The target is a putative HNHc nuclease from Lactobacillaceae.

Target sequence: MQRARAEQRGRDLVIHLDRPLNQDHLETVSGGQGEFYVDFEVADPRRARVQQRRLFFALIHDIEAYFVVPSEFLKSMFYTQYEFYTAGKSISLSDTTESSVSDANQLLDLVIDFMFEWRVPFKKGYELLPKEEDYYLYQCCRHRVCTICSKYADIHHIDVVGRTNRNKVDHTKRHV

Starting minibinder, 66 residues: QIHLTYTFKNPGSEEDIKEFFKYVLEKIQLIFEDAERTGDKEREYREFKDVVRQALIMHREALAAQ

Folding the sequences together gives this model.
């Protein structure tokens, strides 16, 4: 796949190719027609940030500590899940990654969803979560869990309160 | 539907844990490859989650047998 500079001109997109398309391939997929189709996505030119990498590995560590599961398996599992959801885009959050900020955010969402689904406590990862207002509370509400319980699995469980309350109202009031 | 059929030699040992999750990762790769071939991503996602669930249960049972 080739990355190229593009300009939008009204409803048209002008793509400045760095190298010509493969003409034999183009003829094959177009069926010999003059028109052809492209699937395209506007690339995020921002490389994944150090903070995103640190968060990812902190979350992996929290899962590994909870389940006693090898971190190499967890990394491979989430990378494979990312490829499945993004129609085959590969990802890696190594120090030399070519992955974008947007790619890293999507991967982190998969890891965080897993942690809420399996009730993995956020320990090292909690300190590195985005400091944006309500990010953690939004995720807790989306997964219909108590913010205290999801952070510390058994320490601050609000079981009595949670059983007597409607999820969207009481969780919003108590934990938003 | 994929069922995990792994036999532990020394349940809970570091070696068995590493080999087991290597086996699990191979099954996950097959699910991904099958999803690419058939185009039924929703079914393959359910199989992926089921394989992860089976693996975590079997792992916890192996650790408890220690």
């Amino acid at each position: 796949m080739q990355r190229a500079r593009a300009e939008q001109r009204g409803r048209d997109l002008v793509i400045h190719l760095d190298r010509p398309l493969n003409q034999d391939h183009l003829e094959t997929v177009s069926g010999g027609q003059g028109e052809f189709y492209v699937d395209f996505e506007v690339a995020d030119p921002r490389r994944a940030r150090v903070q995103q990498r640190r968060l990812f590995f902190a979350l992996i560590h929290d899962i590994e500590a909870y389940f006693v599961v090898p971190s190499e398996f967890l990394k491979s599992m989430f990378y494979t899940q990312y490829e499945f959801y993004t129609a085959g885009k590969s990802i890696s959050l190594s120090d030399t990654t070519e992955s974008s900020v947007s790619d890293a955010n999507q991967l982190l969402d998969l890891v965080i969803d897993f942690m809420f689904e399996w009730r993995v406590p956020f320990k090292k990862g909690y300190e590195l979560l985005p400091k944006e207002e309500d990010y953690y509370l939004y995720q807790c509400c989306r997964h219909r869990v108590c913010t205290i319980c999801s952070k510390y699995a058994d320490i601050h469980h609000i079981d009595v309160v949670g059983r007597t309350n409607r999820n969207k109202v009481d969780h919003t009031k108590r934990h938003v | 539907q994929i069922h995990l059929t792994y036999t532990f030699k020394n349940p809970g040992s570091e070696e068995d844990i590493k080999e087991f999750f290597k086996y699990v990762l191979e099954k996950i790769q097959l699910i991904f490859e099958d999803a690419e071939r058939t185009g039924d991503k929703e079914r393959e996602y359910r199989e992926f989650k089921d394989v992860v669930r089976q693996a975590l249960i079997m792992h916890r049972e192996a650790l408890a047998a220690q």

Every structure and effect described here comes from a computer prediction, with nothing measured in the lab.

## Mutant 1: E36L

The E36L mutant's predicted affinity probably rises above that of the starting sequence. The glutamate, on the binder's first helix, has no consistent contact with the target, whereas leucine reaches the ring of target F84. Elsewhere, binder L25 and V52 pick up target M77 and F114 respectively, while binder Y45 eases away from target Y85.

A nonpolar side chain is a natural neighbor for phenylalanine, which may explain the gain. E36L is carried forward into the parent sequence, the best design so far and the base for the next mutation.

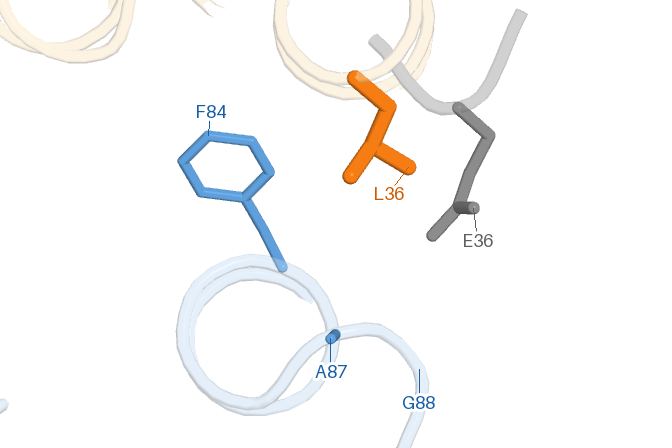
E36L near target F84, A87 and G88, with the old side chain in gray, the new one in orange and target residues in blue. Here and below, any dashes link polar atoms that lie close in one sampled model; the discussion ignores those that don't recur across predictions.

## Mutant 2: A35S

After A35S, the modelled interface is plausibly as stable as before. Alanine on the first helix touches target F84, and the more polar serine gives up that contact. Meanwhile, binder E33 meets target F84 and binder E44 forms a hydrogen bond to target Y85, perhaps making up the difference. The parent sequence keeps A35.

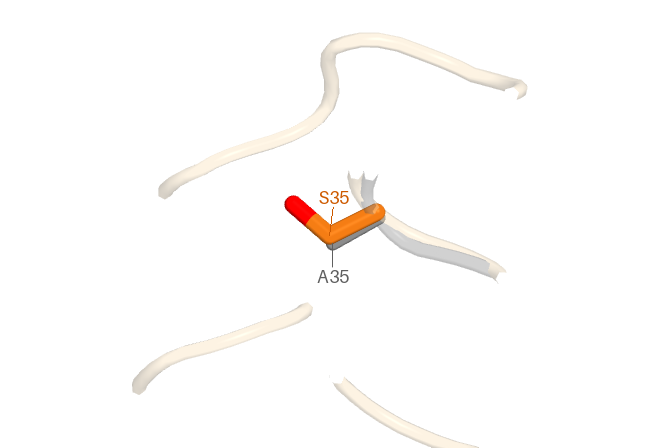
A35S, with the old binder overlaid on the new pose and no target residue near enough to draw.

## Mutant 3: F48L

When F48L is introduced into the parent sequence, predicted binding declines sharply. F48, on the binder's second helix, rests against target M77. With leucine there, the binder can no longer be placed reliably on the target. Both side chains are hydrophobic, so shape may be the issue: branched leucine could be a poor substitute for a flat ring. F48 stays.

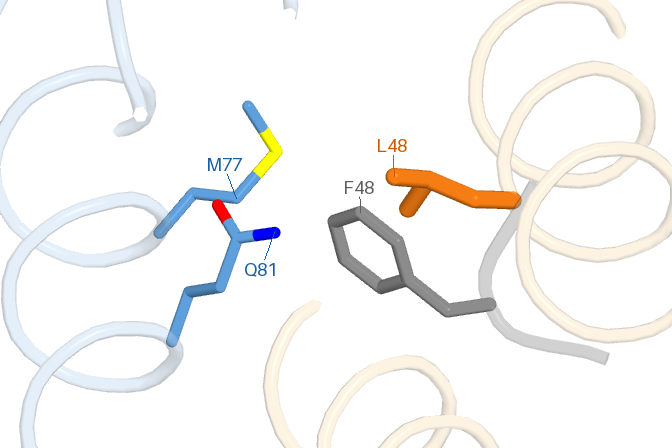
F48L beside target M77 and Q81.

## Mutant 4: L25I

In the prediction, the L25I mutant looks like neither a better nor a worse binder than the parent sequence. Either side chain at this first-helix position lies against target F73, S76 and M77, and the mutant adds a contact between binder H59 and target V69. The patch seems to accept a nonpolar group of this size with either branching pattern. The mutation is not kept.

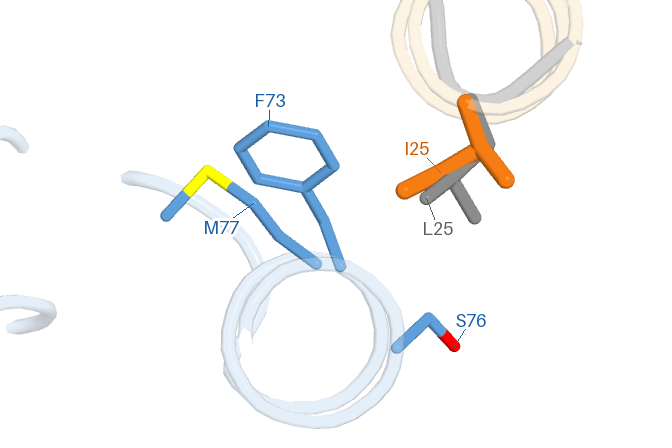
L25I with target F73, S76 and M77.

## Mutant 5: L56V

Here's my read on L56V: probably a large loss in predicted affinity. L56 extends from the second helix to the aromatic rings of target F67 and W118, while the valine mutant has no dependable bound arrangement. Valine is shorter and less comfortable in a helix, so it may fail to reach those rings or may unsettle the binder itself. The parent sequence retains leucine.

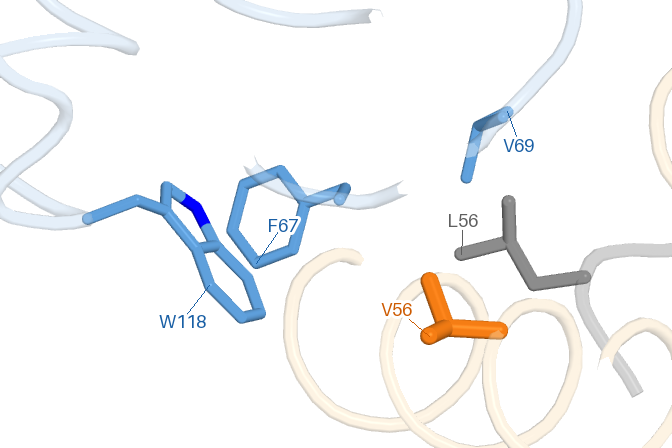
L56V among target F67, V69 and W118.

## Mutant 6: F48H

With F48H on the binder, computed affinity roughly matches that of the parent sequence. Where phenylalanine touches target M77, histidine leans toward target Q81 and F84. Nearby contacts rearrange too: binder I28 shifts from target M77 to T80, binder F32 shifts from target Q81 to E83, and target M77 loses binder L25 but gains binder V52.

Set beside F48L, this suggests that a flat aromatic ring matters more here than hydrophobicity alone. With no clear gain, the parent sequence keeps F48.

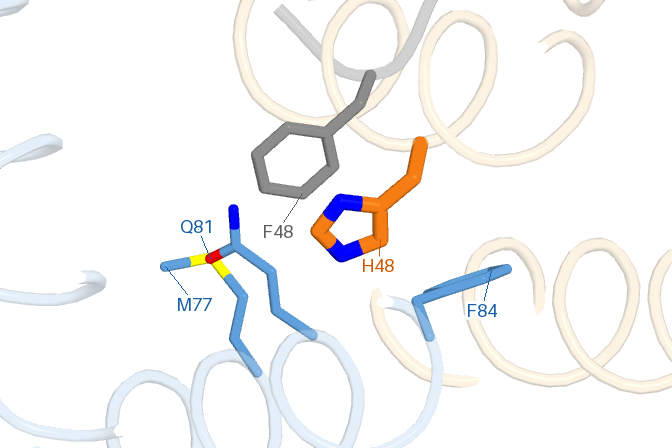
F48H alongside target M77, Q81 and F84.

## Mutant 7: R53F

The R53F mutant's predicted affinity probably sinks far below that of the parent sequence. R53, on the second helix, lies against target W118, and swapping it leaves the binder's placement uncertain. Arginine can lay its long, flexible chain and positive tip along a tryptophan ring. A rigid, uncharged phenylalanine may be unable to reproduce that fit, even though it is aromatic. R53 remains.

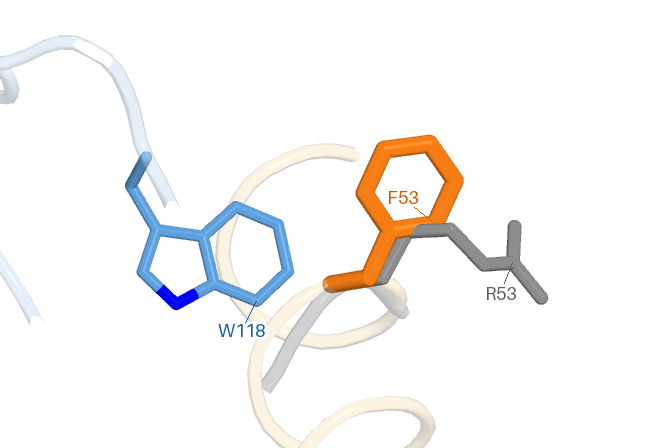
R53F near target W118, with the mutant overlaid on the parent's pose.

## Mutant 8: Y45F

After Y45F, the modelled interface is plausibly much less stable. Y45 on the second helix only grazes target Y85 and E117, yet removing its hydroxyl leaves no trustworthy pose. Such light contacts don't explain so large an effect, although the hydroxyl may have a polar role that they fail to show. The tyrosine stays.

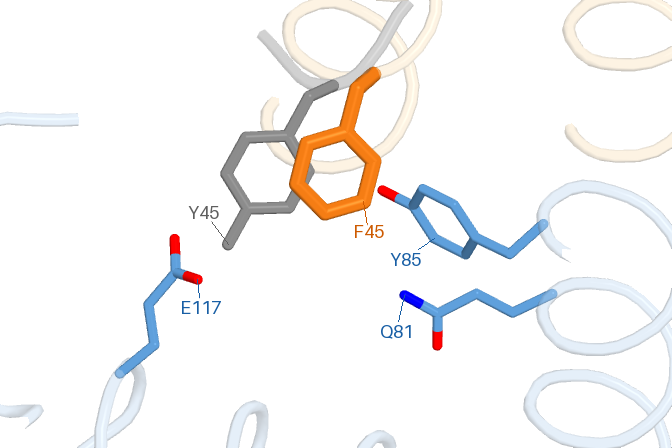
Y45F with target Q81, Y85 and E117.

## Mutant 9: K41Y

When K41Y is introduced into the parent sequence, predicted binding improves greatly. Lysine, on the second helix, merely brushes target F84. Tyrosine settles against that ring and reaches A87 and G88 in the adjoining target loop. Its broad face probably covers these small residues better than a flexible, charged lysine can.

The binder's first helix adjusts as well. Its I31 gains target F84, its I28 trades target M77 for T80, its F32 trades target Q81 for E83, and its L25 lets go of target M77. K41Y is kept, making the parent sequence E36L/K41Y.

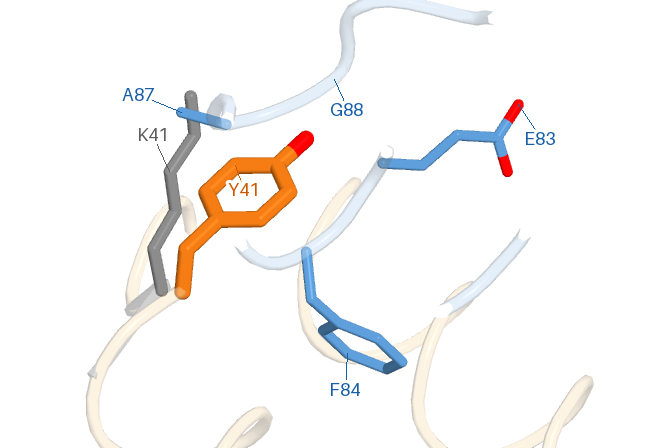
K41Y by target E83, F84, A87 and G88, with the old binder overlaid on the new pose.

## Mutant 10: D34E

The D34E mutant looks, as modelled, like neither a stronger nor a weaker binder than the parent sequence. Neither acid at this first-helix position makes a lasting contact with the target. The mutation preserves the charge and adds only a methylene group, so there is presumably little for the interface to notice. D34 is retained.

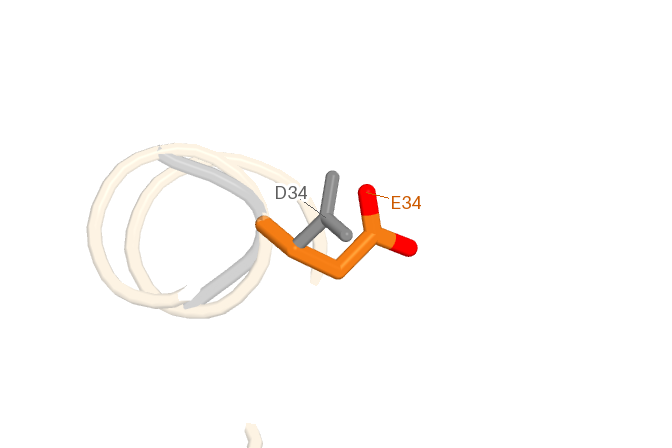
D34E, with the old binder superimposed on the new pose and no target residue within drawing range.

## Mutant 11: I17M

My read on I17M: probably no real difference in predicted affinity. Isoleucine on the first helix touches P70 in a target loop, and methionine does the same. Proline's ring offers a small nonpolar surface that either side chain seems able to cover. The parent sequence is unchanged.

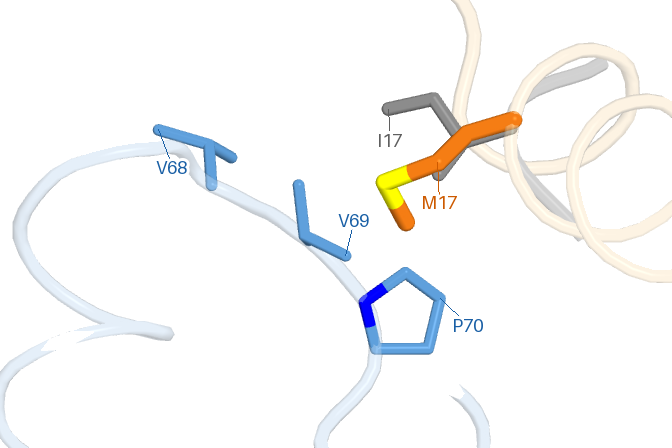
I17M next to target V68, V69 and P70.

## Mutant 12: F21L

With F21L on the binder, computed affinity falls steeply relative to the parent sequence. F21, on the first helix, spans target V69, P70 and F73. Leucine holds on to P70 and F73 but misses V69, which binder H59 now touches. Other contacts disappear: binder I17 with target P70, binder I28 with target F73, and binder Y41 with target G88.

The larger ring may help seat the whole binder, which would explain why the losses spread so far. F21 stays.

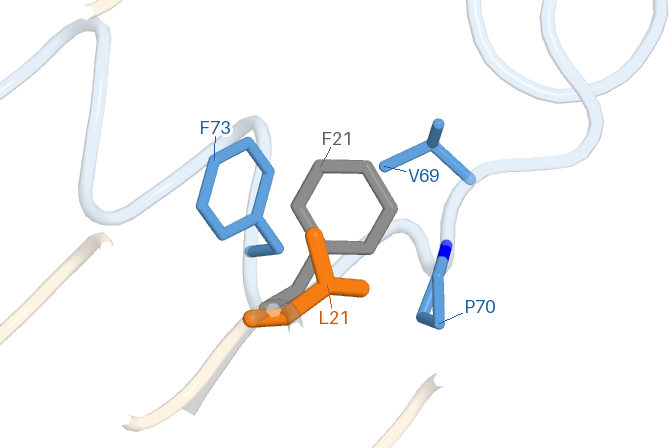
F21L beside target V69, P70 and F73.

## Mutant 13: E44V

The E44V mutant's expected affinity probably drops far below that of the parent sequence. E44 on the second helix sits against target F84, and with valine no convincing complex emerges. Although glutamate is charged, its nonpolar stem can lie along a ring while its tip stays in water. Valine may lack the reach, or its branching close to the backbone may strain the helix. The glutamate is kept.

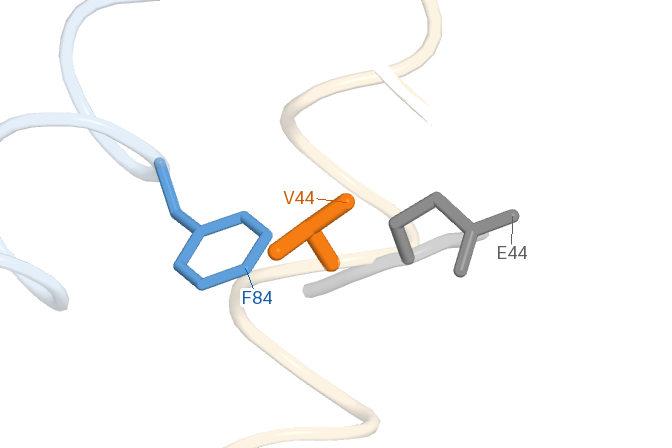
E44V near target F84, with the mutant superimposed on the parent's pose.

## Mutant 14: F21R

After F21R, the predicted interface is plausibly far less stable. The binder adopts a different pose, in which position 21 leaves target V69, P70 and F73 altogether. Arginine instead lies against target Y85 and forms a hydrogen bond to its backbone.

The original nonpolar patch probably accommodates a charge poorly. Together with F21L, this suggests that the position needs both bulk and hydrophobicity, and the parent sequence keeps phenylalanine.

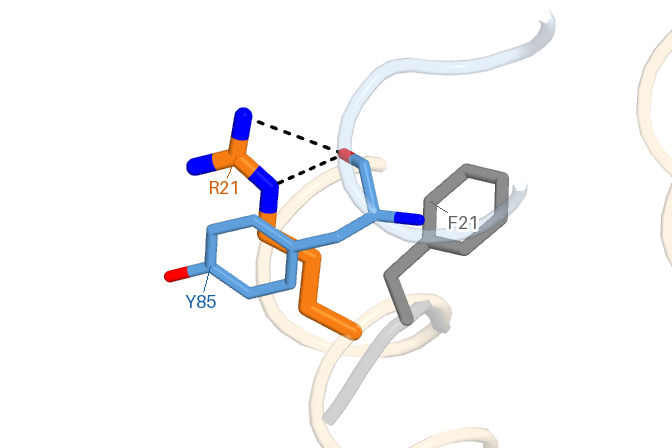
F21R and target Y85, with the old binder overlaid on the new pose.

## Mutant 15: I31V

When I31V is introduced into the parent sequence, predicted binding holds about steady. Isoleucine and valine both reach target F84 from the first helix, so isoleucine's extra carbon appears dispensable. The mutation is not carried forward.

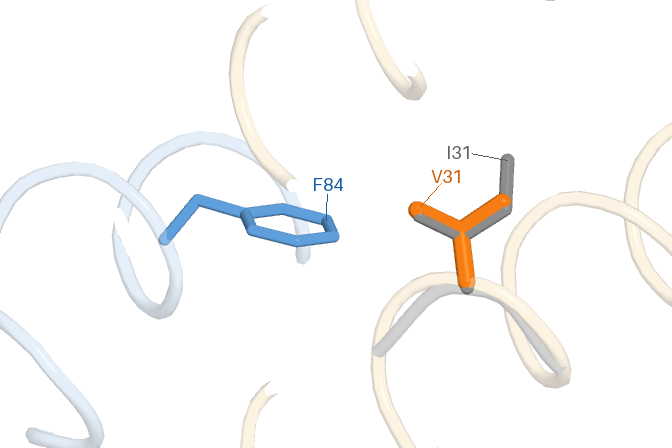
I31V next to target F84.

## The final design

The best design overall is E36L/K41Y, which is predicted to bind far better than the starting sequence and has a confidently modelled interface.

Final sequence: QIHLTYTFKNPGSEEDIKEFFKYVLEKIQLIFEDALRTGDYEREYREFKDVVRQALIMHREALAAQ

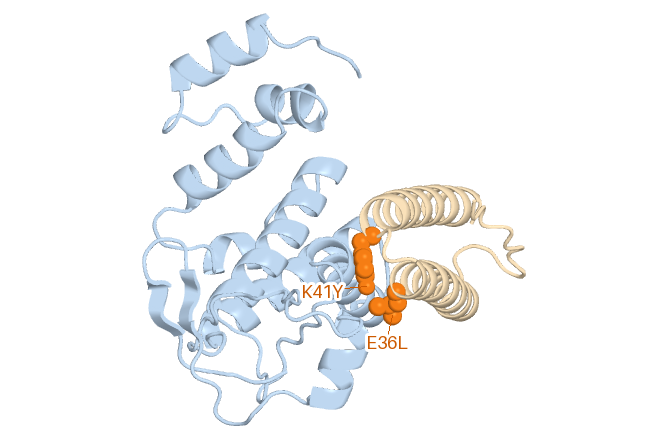
The whole final complex, with the target in pale blue, the binder in pale orange and the E36L/K41Y side chains as orange spheres.

## What this target wants

The predictions favor a pair of helices covering a largely nonpolar, aromatic surface. At one end, they favor a large hydrophobic ring at binder position 21, against target V69, P70 and F73. At the other, they favor tyrosine at binder position 41, covering target F84, A87 and G88, with binder I31, F32, A35 and E44 also gathered around that phenylalanine. Leucine is preferred to glutamate at binder position 36, although its contact with target F84 does not persist in the final model.

Along the second helix, the predictions favor a flat ring at position 48, near target M77 and Q81, and tyrosine at 45. In the final model, that tyrosine forms a hydrogen bond to target Q81, a possible reason its hydroxyl matters. They also favor arginine at binder position 53 against target W118, and leucine at 56 against target F67, F114 and W118. Polar contacts complete the interface, though no mutant tests them: binder K49 forms a salt bridge with target E117, binder H59 hydrogen bonds to the backbone of target F67 and V68, and binder R60 hydrogen bonds to target Y66.

The modest swaps tried at binder positions 17, 25, 31, 34 and 35 make little predicted difference. The changes to avoid, going by the predictions, are leucine at 21 or 48, arginine at 21, valine at 44 or 56, and phenylalanine at 45 or 53. Even on this greasy surface, a more hydrophobic side chain seems to help only when its shape and reach suit the site.